Designing a nanobody against an Actinomycetes multi-ubiquitin domain-containing protein

The target, possibly a single domain of this protein: MAASTEPSRAEQHRKIRITIDGQPFTIEDRPFRATELLALAGLPAAGYDLTRVGKHGHVETFRDEQRVNVKNGDVFVSVNQQGTVA

The starting nanobody: EVQLVESGGGLVQPGRSLTLSCAASGSISSDYFMGWYRQAPGKQRELVAAIPEGMLIYADSVKGRFTISRDNAKNSIYLQMNSLRPEDTALYYCARLDFGPPPELYWGQGTQVTVSS

Predicted complex (target, then binder):
Amino acid sequence: MAASTEPSRAEQHRKIRITIDGQPFTIEDRPFRATELLALAGLPAAGYDLTRVGKHGHVETFRDEQRVNVKNGDVFVSVNQQGTVA
Amino acid sequence: EVQLVESGGGLVQPGRSLTLSCAASGSISSDYFMGWYRQAPGKQRELVAAIPEGMLIYADSVKGRFTISRDNAKNSIYLQMNSLRPEDTALYYCARLDFGPPPELYWGQGTQVTVSS
């Protein structure tokens, strides 16, 4: 995203609120690896998917070192998917 | 404000079935996510099943045994639990997320499922 005259959400002290498995977290407004977000929820990366759930049934799944561009209000669920996604 | 009421929990023997229900009431938006989470003693709450519009999500440990369904007209979801195992013992929570700025997250009080021989 190219910088322009529009300020980032830094005016909010670079903090956003997200939900992982129904628990709220206040985090920096920056990209995270899926493993980092799973670790916030106390989960290992092995065998777990991190899935962002959006409107109209939209889902986006992340795992391992995939980068997640978090937004304020994002909702994630963690799913134990032992080999079923492979 | 949304209220969620779970029902259908109980004590059953391994291999038996239960059906959980969750009804949402109050000021309800039309665009929402609902699902079931569970929390066993000494464990973190984990997703069991969710039914975002047009998609079904299940934890691997319950696939083939549990079925989630949704009745939008009644603002309700259901969880049919077959072939129950002792490891399914947990407090089962209904969760609802109303999308919007800001999104609003609601939890029920939970219904206990105990699977014991």

The site is largely a beta-sheet surface, where target Val53, Val59, Val75, Val77 and Val79 form a hydrophobic patch. Around it lie the target's Gly54 to Gly57 turn, its Thr19 to Gly22 segment, and its Asn80 and Gln81. The binder covers the patch with its three variable loops (CDRs), using Phe33, Met55, Ile57, Leu97 and Phe99, and with framework Leu47. Numbering is sequential along each chain.

All structures and binding effects described here are computed, not measured.

1. Q: What does M55N, in CDR2, do to the starting design? A: It brings a large predicted gain and becomes the running best. Binder Met55 rests against target Val59, whereas Asn55 hydrogen-bonds to the backbone of target Gly57. Glycine leaves its backbone accessible, so a short amide probably suits this turn better than a long, flexible hydrophobic chain.

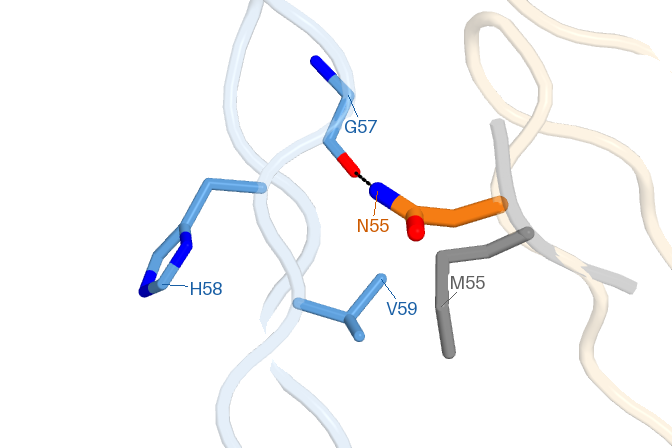
M55N beside target Gly57, His58 and Val59, with the old side chain gray, the new one orange and target residues blue. These views use one predicted model apiece and draw its polar contacts as dashes; the discussion ignores those that don't recur across predictions.

2. Q: How does Y58R, further along CDR2, fare? A: It is predicted to bind far worse. Tyrosine and arginine both only graze target Val79. Elsewhere, binder Asp31 gains contacts with target Lys55 and His56, and binder Trp107 with target Asp21. These contacts do not explain the loss.

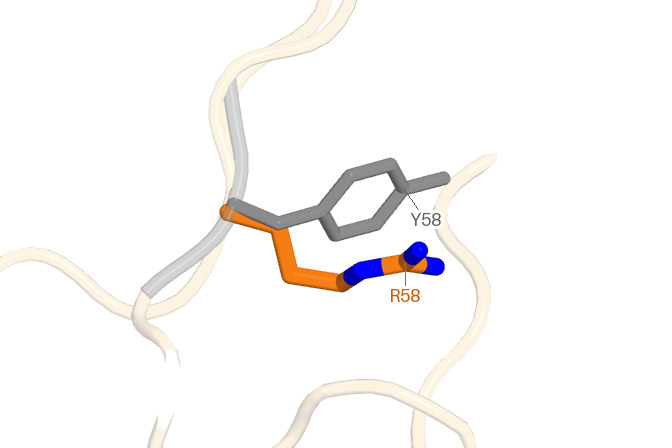
Y58R, with no target residue near enough to be drawn.

3. Q: What happens with N55M/P101K, in CDR2 and CDR3? A: The design comes out far behind in the prediction. The restored methionine gives up the hydrogen bond to target Gly57, and binder Pro103 loses touch with target Val75. Binder position 101 has no lasting target contact as either proline or lysine. The reversal could account for the loss, given design 1, although the lysine may contribute.

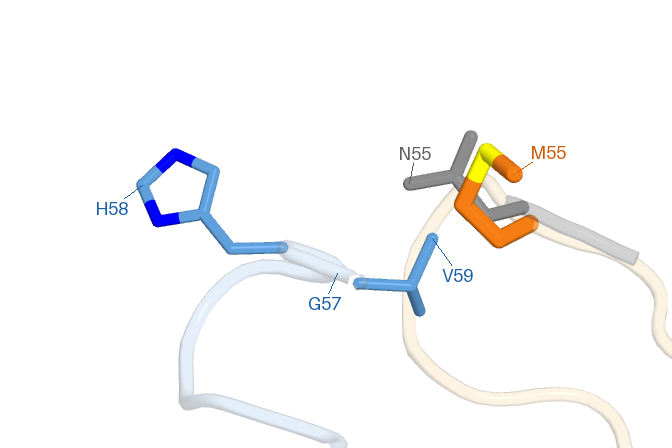
N55M beside target Gly57, His58 and Val59.

4. Q: What is the effect of L97R/L105M, both in CDR3? A: A large predicted loss. In the running best, binder Leu97 lies against target Val75 and binder Leu105 against target Gly22. The variant cannot be placed reliably, so its contacts are unknown. A charge beside a valine is plausibly costly, but the two mutations are not separated.

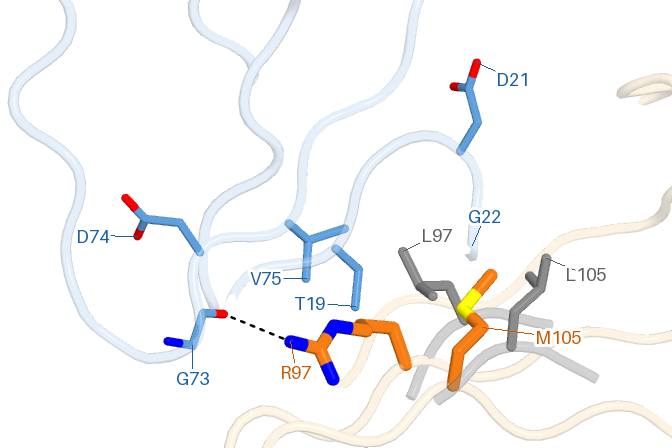
L97R/L105M with target Thr19, Gly22 and Val75 among the surrounding residues.

5. Q: Where does Y58F/P103L, in CDR2 and CDR3, land? A: Far behind in the prediction. Binder Tyr58 only brushes target Val79, while binder Pro103 nestles against target Thr19, Gly73 and Val75. No dependable arrangement emerges for the variant. Losing proline's rigid ring may loosen CDR3, though the missing tyrosine hydroxyl could also matter.

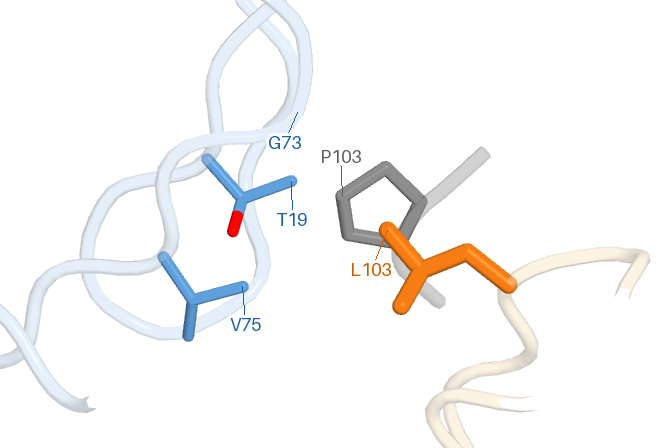
P103L, overlaid on the earlier design's pose, near target Thr19, Gly73 and Val75.

6. Q: How does N55L, in CDR2, compare? A: It is predicted to destabilize the complex greatly, and its binding geometry is uncertain. Leucine is close to asparagine in size, but its side chain cannot hydrogen-bond to target Gly57. This suggests that the position needs polarity as well as fit.

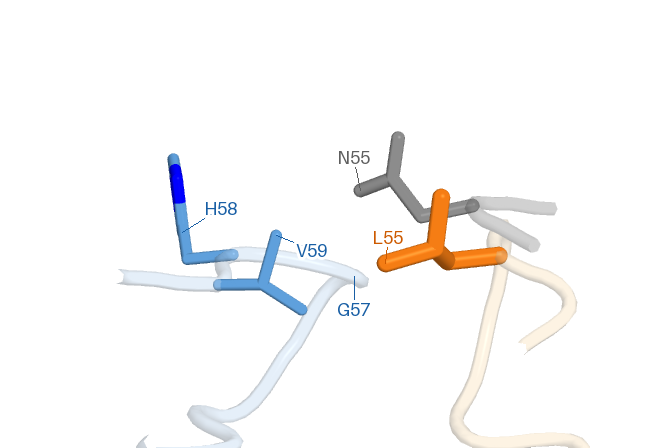
N55L beside target Gly57, His58 and Val59.

7. Q: What follows from I57D/L97Y, in CDR2 and CDR3? A: The design is predicted to bind far worse, with no trustworthy placement. Beforehand, binder Ile57 lightly contacts target Thr51 and nearby valines, and binder Leu97 meets target Val75. Aspartate brings charge to this mostly hydrophobic surface and tyrosine brings bulk; either could be responsible.

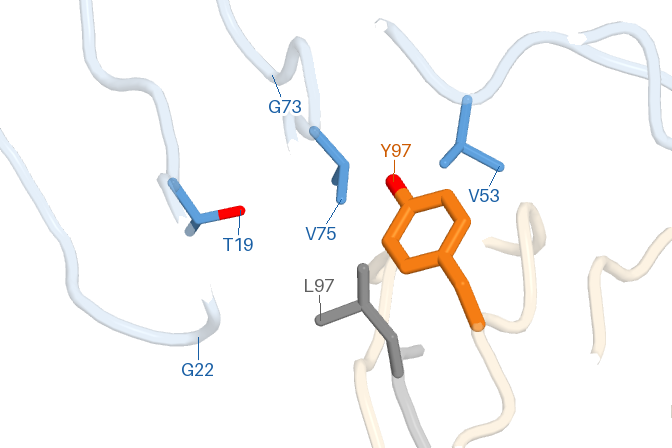
L97Y near target Thr19, Val53 and Val75.

8. Q: What does E53D do in CDR2? A: It gives a predicted loss. Binder Glu53 lies against target Gly57, whereas Asp53 meets target His56 instead, and binder Asp31 picks up target Lys55. The charge is unchanged, so the shorter reach is a likely cause.

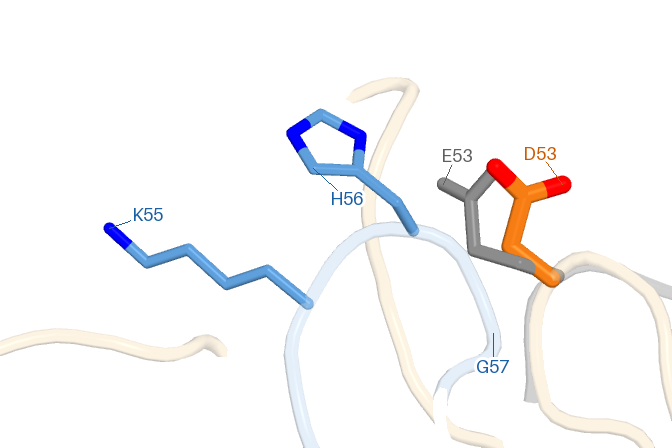
E53D beside target Lys55, His56 and Gly57.

9. Q: How does N55Q, in CDR2, fare? A: It is predicted to bind worse. Binder Gln55 leans on target Val59 but lacks the bond to target Gly57. The amide survives, yet an extra methylene probably puts it out of register with that backbone.

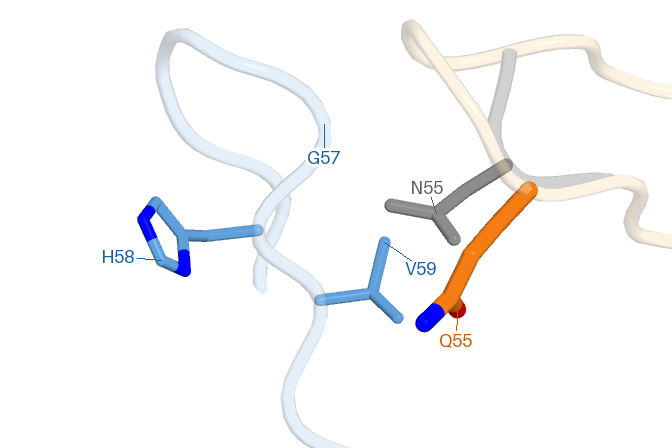
N55Q beside target Gly57, His58 and Val59.

10. Q: What comes of P52Y/L105W, in CDR2 and CDR3? A: The pair is predicted to stabilize the complex and joins Asn55 in the running best. Binder Pro52 touches target Val53; Tyr52 also lies along target Gly54 and Gly57, hydrogen-bonding to their backbones and that of His56. Binder Trp105 keeps leucine's contact with target Gly22, reaches target Val75 and Val77, and hydrogen-bonds to target Thr19. Binder Asp31 also bonds to the target's His56 backbone. Both aromatics add surface and polar contacts, so neither earns sole credit.

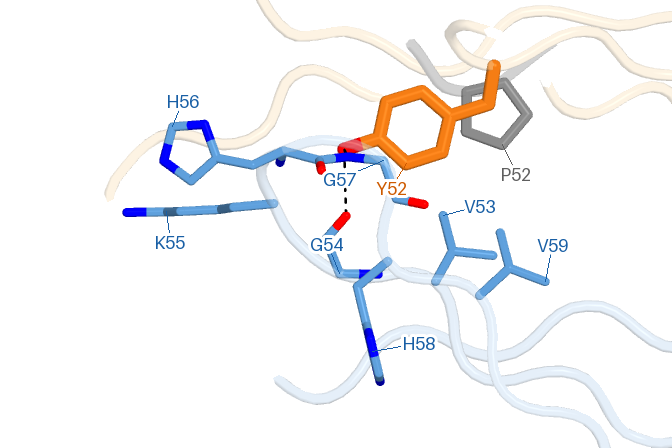
P52Y along target Val53 to Val59, including Gly54, His56 and Gly57.

11. Q: What about Y32N/P101D, in CDR1 and CDR3? A: This design comes out ahead in the prediction, and both mutations are carried forward. Neither position holds a lasting target contact before or after, and binder Asp31 loses its bond to target His56. The contacts leave the gain unexplained.

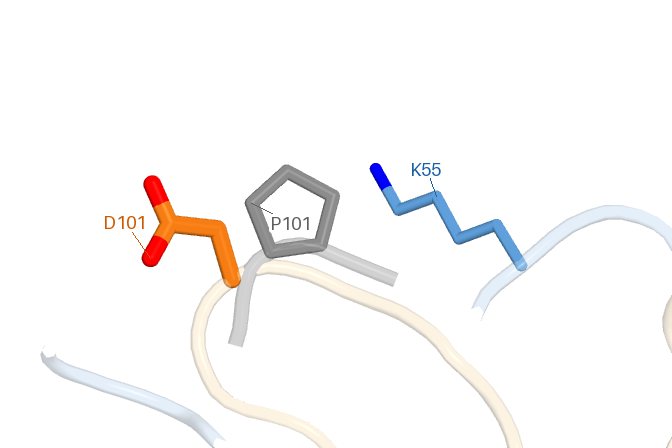
P101D with target Lys55.

12. Q: How does E53Q/A59Y, within CDR2, turn out? A: The predicted loss is large. Binder Gln53 keeps glutamate's contact with target Gly57 but not His56. Binder Tyr59 presses against target Asn80, which alanine only skims, and binder Gln44 switches its hydrogen bond from the backbone of target Ala41 to Gly42. Lost charge or added bulk may be at fault.

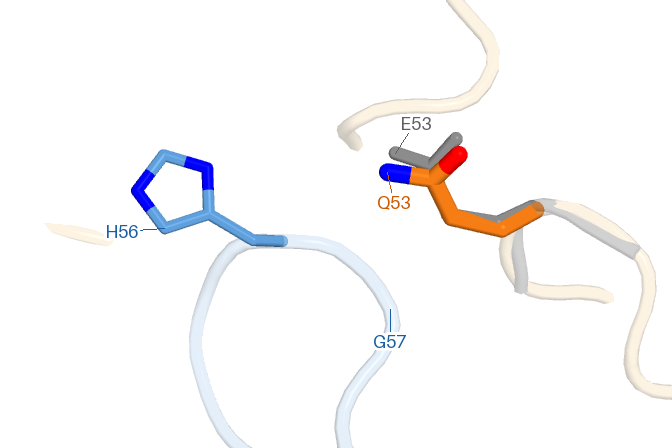
E53Q beside target His56 and Gly57.

13. Q: What does Y52P/W105L do in this background? A: It is predicted to bind far worse. Binder Pro52 forfeits the hydrogen bonds to the target's turn, and binder Leu105 retains only target Gly22. Binder Glu53 and Asn55 also lose contact with target Gly57 and Val59, respectively. Binder Asp31 gains target Lys55 and His56, apparently without compensating. This agrees with design 10.

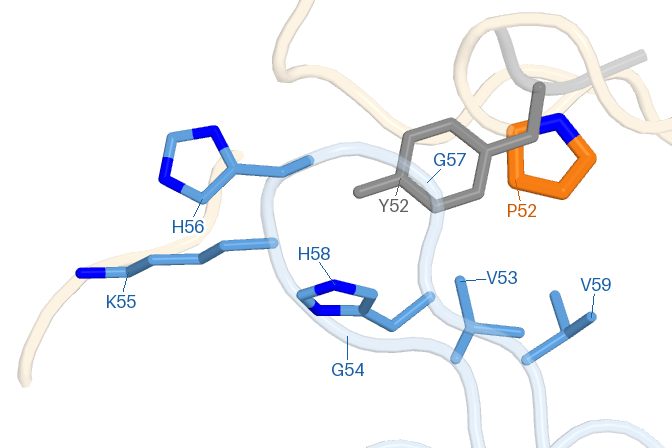
Y52P along target Val53 to Val59.

14. Q: What happens with W105S alone, in CDR3? A: The prediction is about level, and the running best keeps tryptophan. Serine gives up target Thr19, Val75 and Val77 but stays against target Gly22 and bonds to its backbone. Binder Phe99 now reaches target Val75, binder Tyr52 reaches target Val59, and binder Asp101 forms a salt bridge with target Arg17, while binder Lys63 loses its bond to target Gln81. These exchanges may balance, making the large ring dispensable.

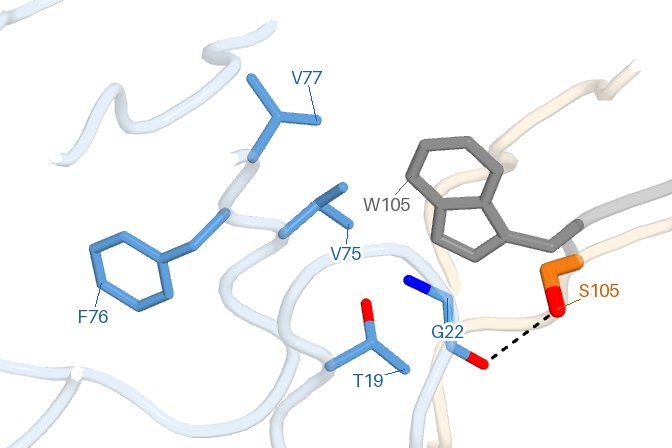
W105S near target Thr19, Gly22, Val75 and Val77.

15. Q: Where does E53R/L56I, in CDR2, finish? A: It comes out far behind in the prediction, without a reliable bound structure. Binder Glu53 normally meets target His56 and Gly57, while binder Leu56 has no persistent contact. Charge reversal beside the turn is a plausible cause, but isoleucine might also disturb the loop.

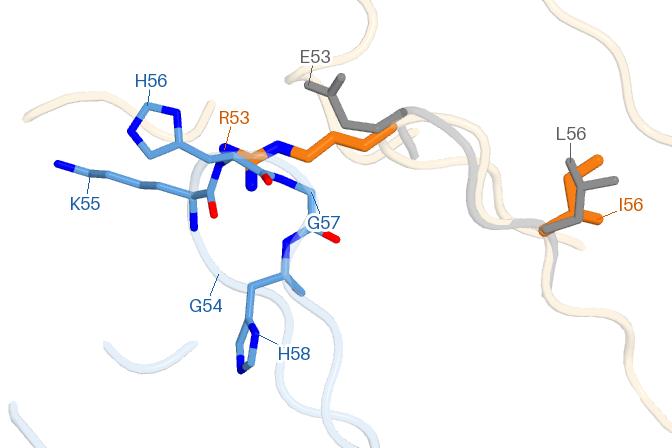
E53R/L56I, overlaid on the earlier design's pose, near target Gly54 to His58.

16. Q: What is the effect of I57D/Y58L, also in CDR2? A: It is predicted to destabilize the complex severely, leaving the new contacts undetermined. In the running best, binder Ile57 sits against target Val79, and binder Tyr58 skims target Val79 and Gln81. As in design 7, aspartate may be ill suited to the valines, though it again has a companion mutation.

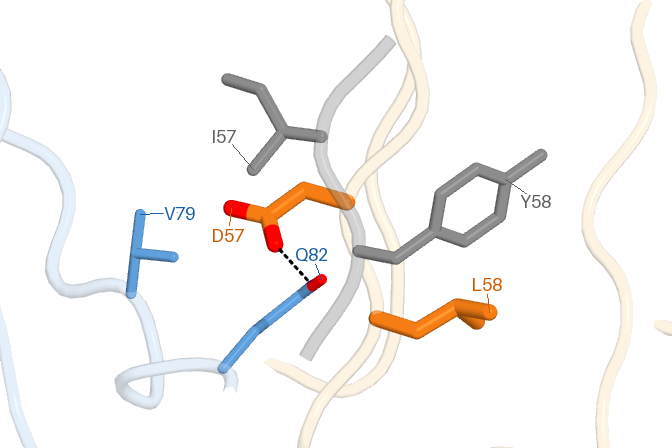
I57D/Y58L near target Val79 and Gln82.

17. Q: How does N32Y/F33Y, in CDR1, compare? A: It brings a large predicted loss. Binder position 32 still makes no stable contact, and Tyr33 meets target Val53 and Val77 just as phenylalanine does. Binder Tyr37 loses its hydrogen bond to target Asp21. Burying a hydroxyl among valines may be costly, but undoing part of design 11 could matter too.

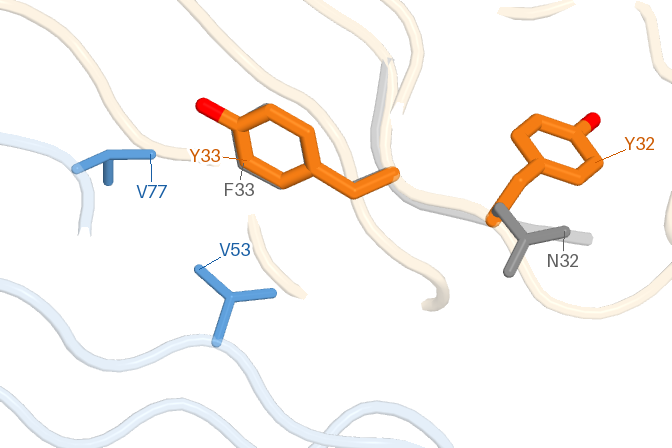
N32Y/F33Y with target Val53 and Val77.

18. Q: What results from Y52F/E53R, in CDR2? A: The design is predicted to bind far worse, and its position on the target is unresolved. Both original residues contact the target's turn around Gly57. Phenylalanine removes a hydroxyl able to bond to that backbone, but arginine also features in the loss of design 15, so the hydroxyl's own worth is unclear.

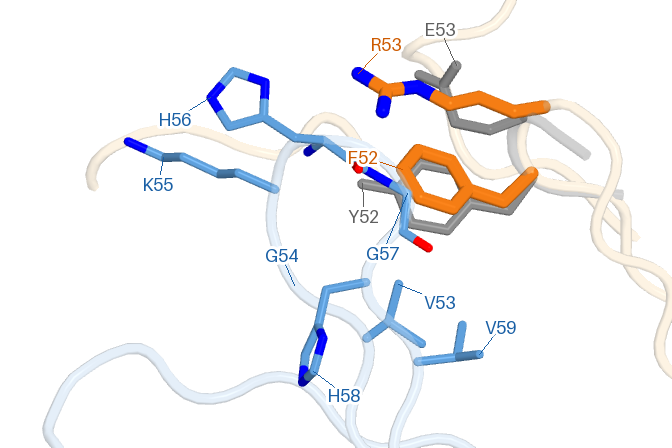
Y52F/E53R, overlaid on the earlier design's pose, along target Val53 to Val59.

19. Q: How does Y58F/W105H, in CDR2 and CDR3, fare? A: It comes out behind in the prediction. Binder Phe58 grazes target Val79 and Gln81 as tyrosine does. Binder His105 keeps tryptophan's bond to target Thr19 and its other contacts except target Val77. Binder Phe99, Asp101 and Pro103 gain target Val75, Asn72 and Thr19, respectively. Since serine also lacks the Val77 contact at little predicted cost, the contacts offer no clear explanation.

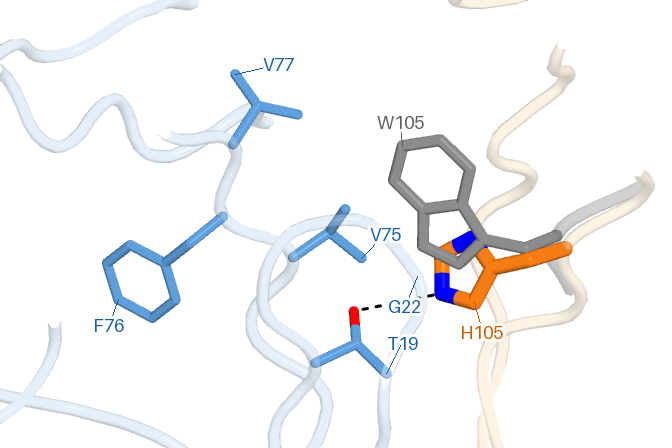
W105H near target Thr19, Gly22, Val75 and Val77.

The overall best is design 11, which carries Y32N/P52Y/M55N/P101D/L105W. It is predicted to bind far better than the start, and its interface is modelled with confidence.

Its sequence: EVQLVESGGGLVQPGRSLTLSCAASGSISSDNFMGWYRQAPGKQRELVAAIYEGNLIYADSVKGRFTISRDNAKNSIYLQMNSLRPEDTALYYCARLDFGDPPEWYWGQGTQVTVSS

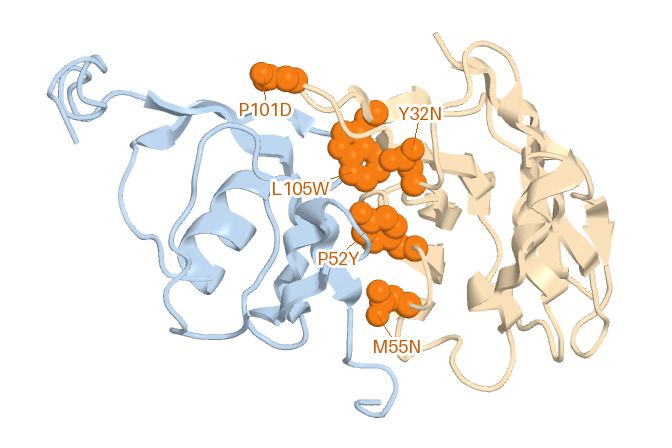
The final complex, with the target pale blue, the binder pale orange and side chains that differ from the start as orange spheres.

The predictions favor a binder that covers the target's valines and hydrogen-bonds to the backbone of its Gly54 to Gly57 turn. The clearest preference is asparagine at binder position 55, ahead of glutamine and far ahead of methionine or leucine. Beside it, binder Glu53 is favored over the shorter aspartate. Binder Tyr52 and Trp105 are favored as a pair, although serine does about as well at 105. Binder Asn32 and Asp101 also help jointly, for no evident structural reason.

Over the valines, the best model retains hydrophobic binder Phe33, Leu47, Ile57, Leu97, Phe99 and Pro103, while framework Tyr37, Gln44, Asp60 and Lys63 supply hydrogen bonds around them. The predictions argue against arginine in place of binder Tyr58, despite that residue's faint contact. More tentatively, because the evidence comes from paired mutations, they disfavor charge at binder positions 57 and 97, a hydroxyl at 33, and loss of the acid at 53 or the proline at 103.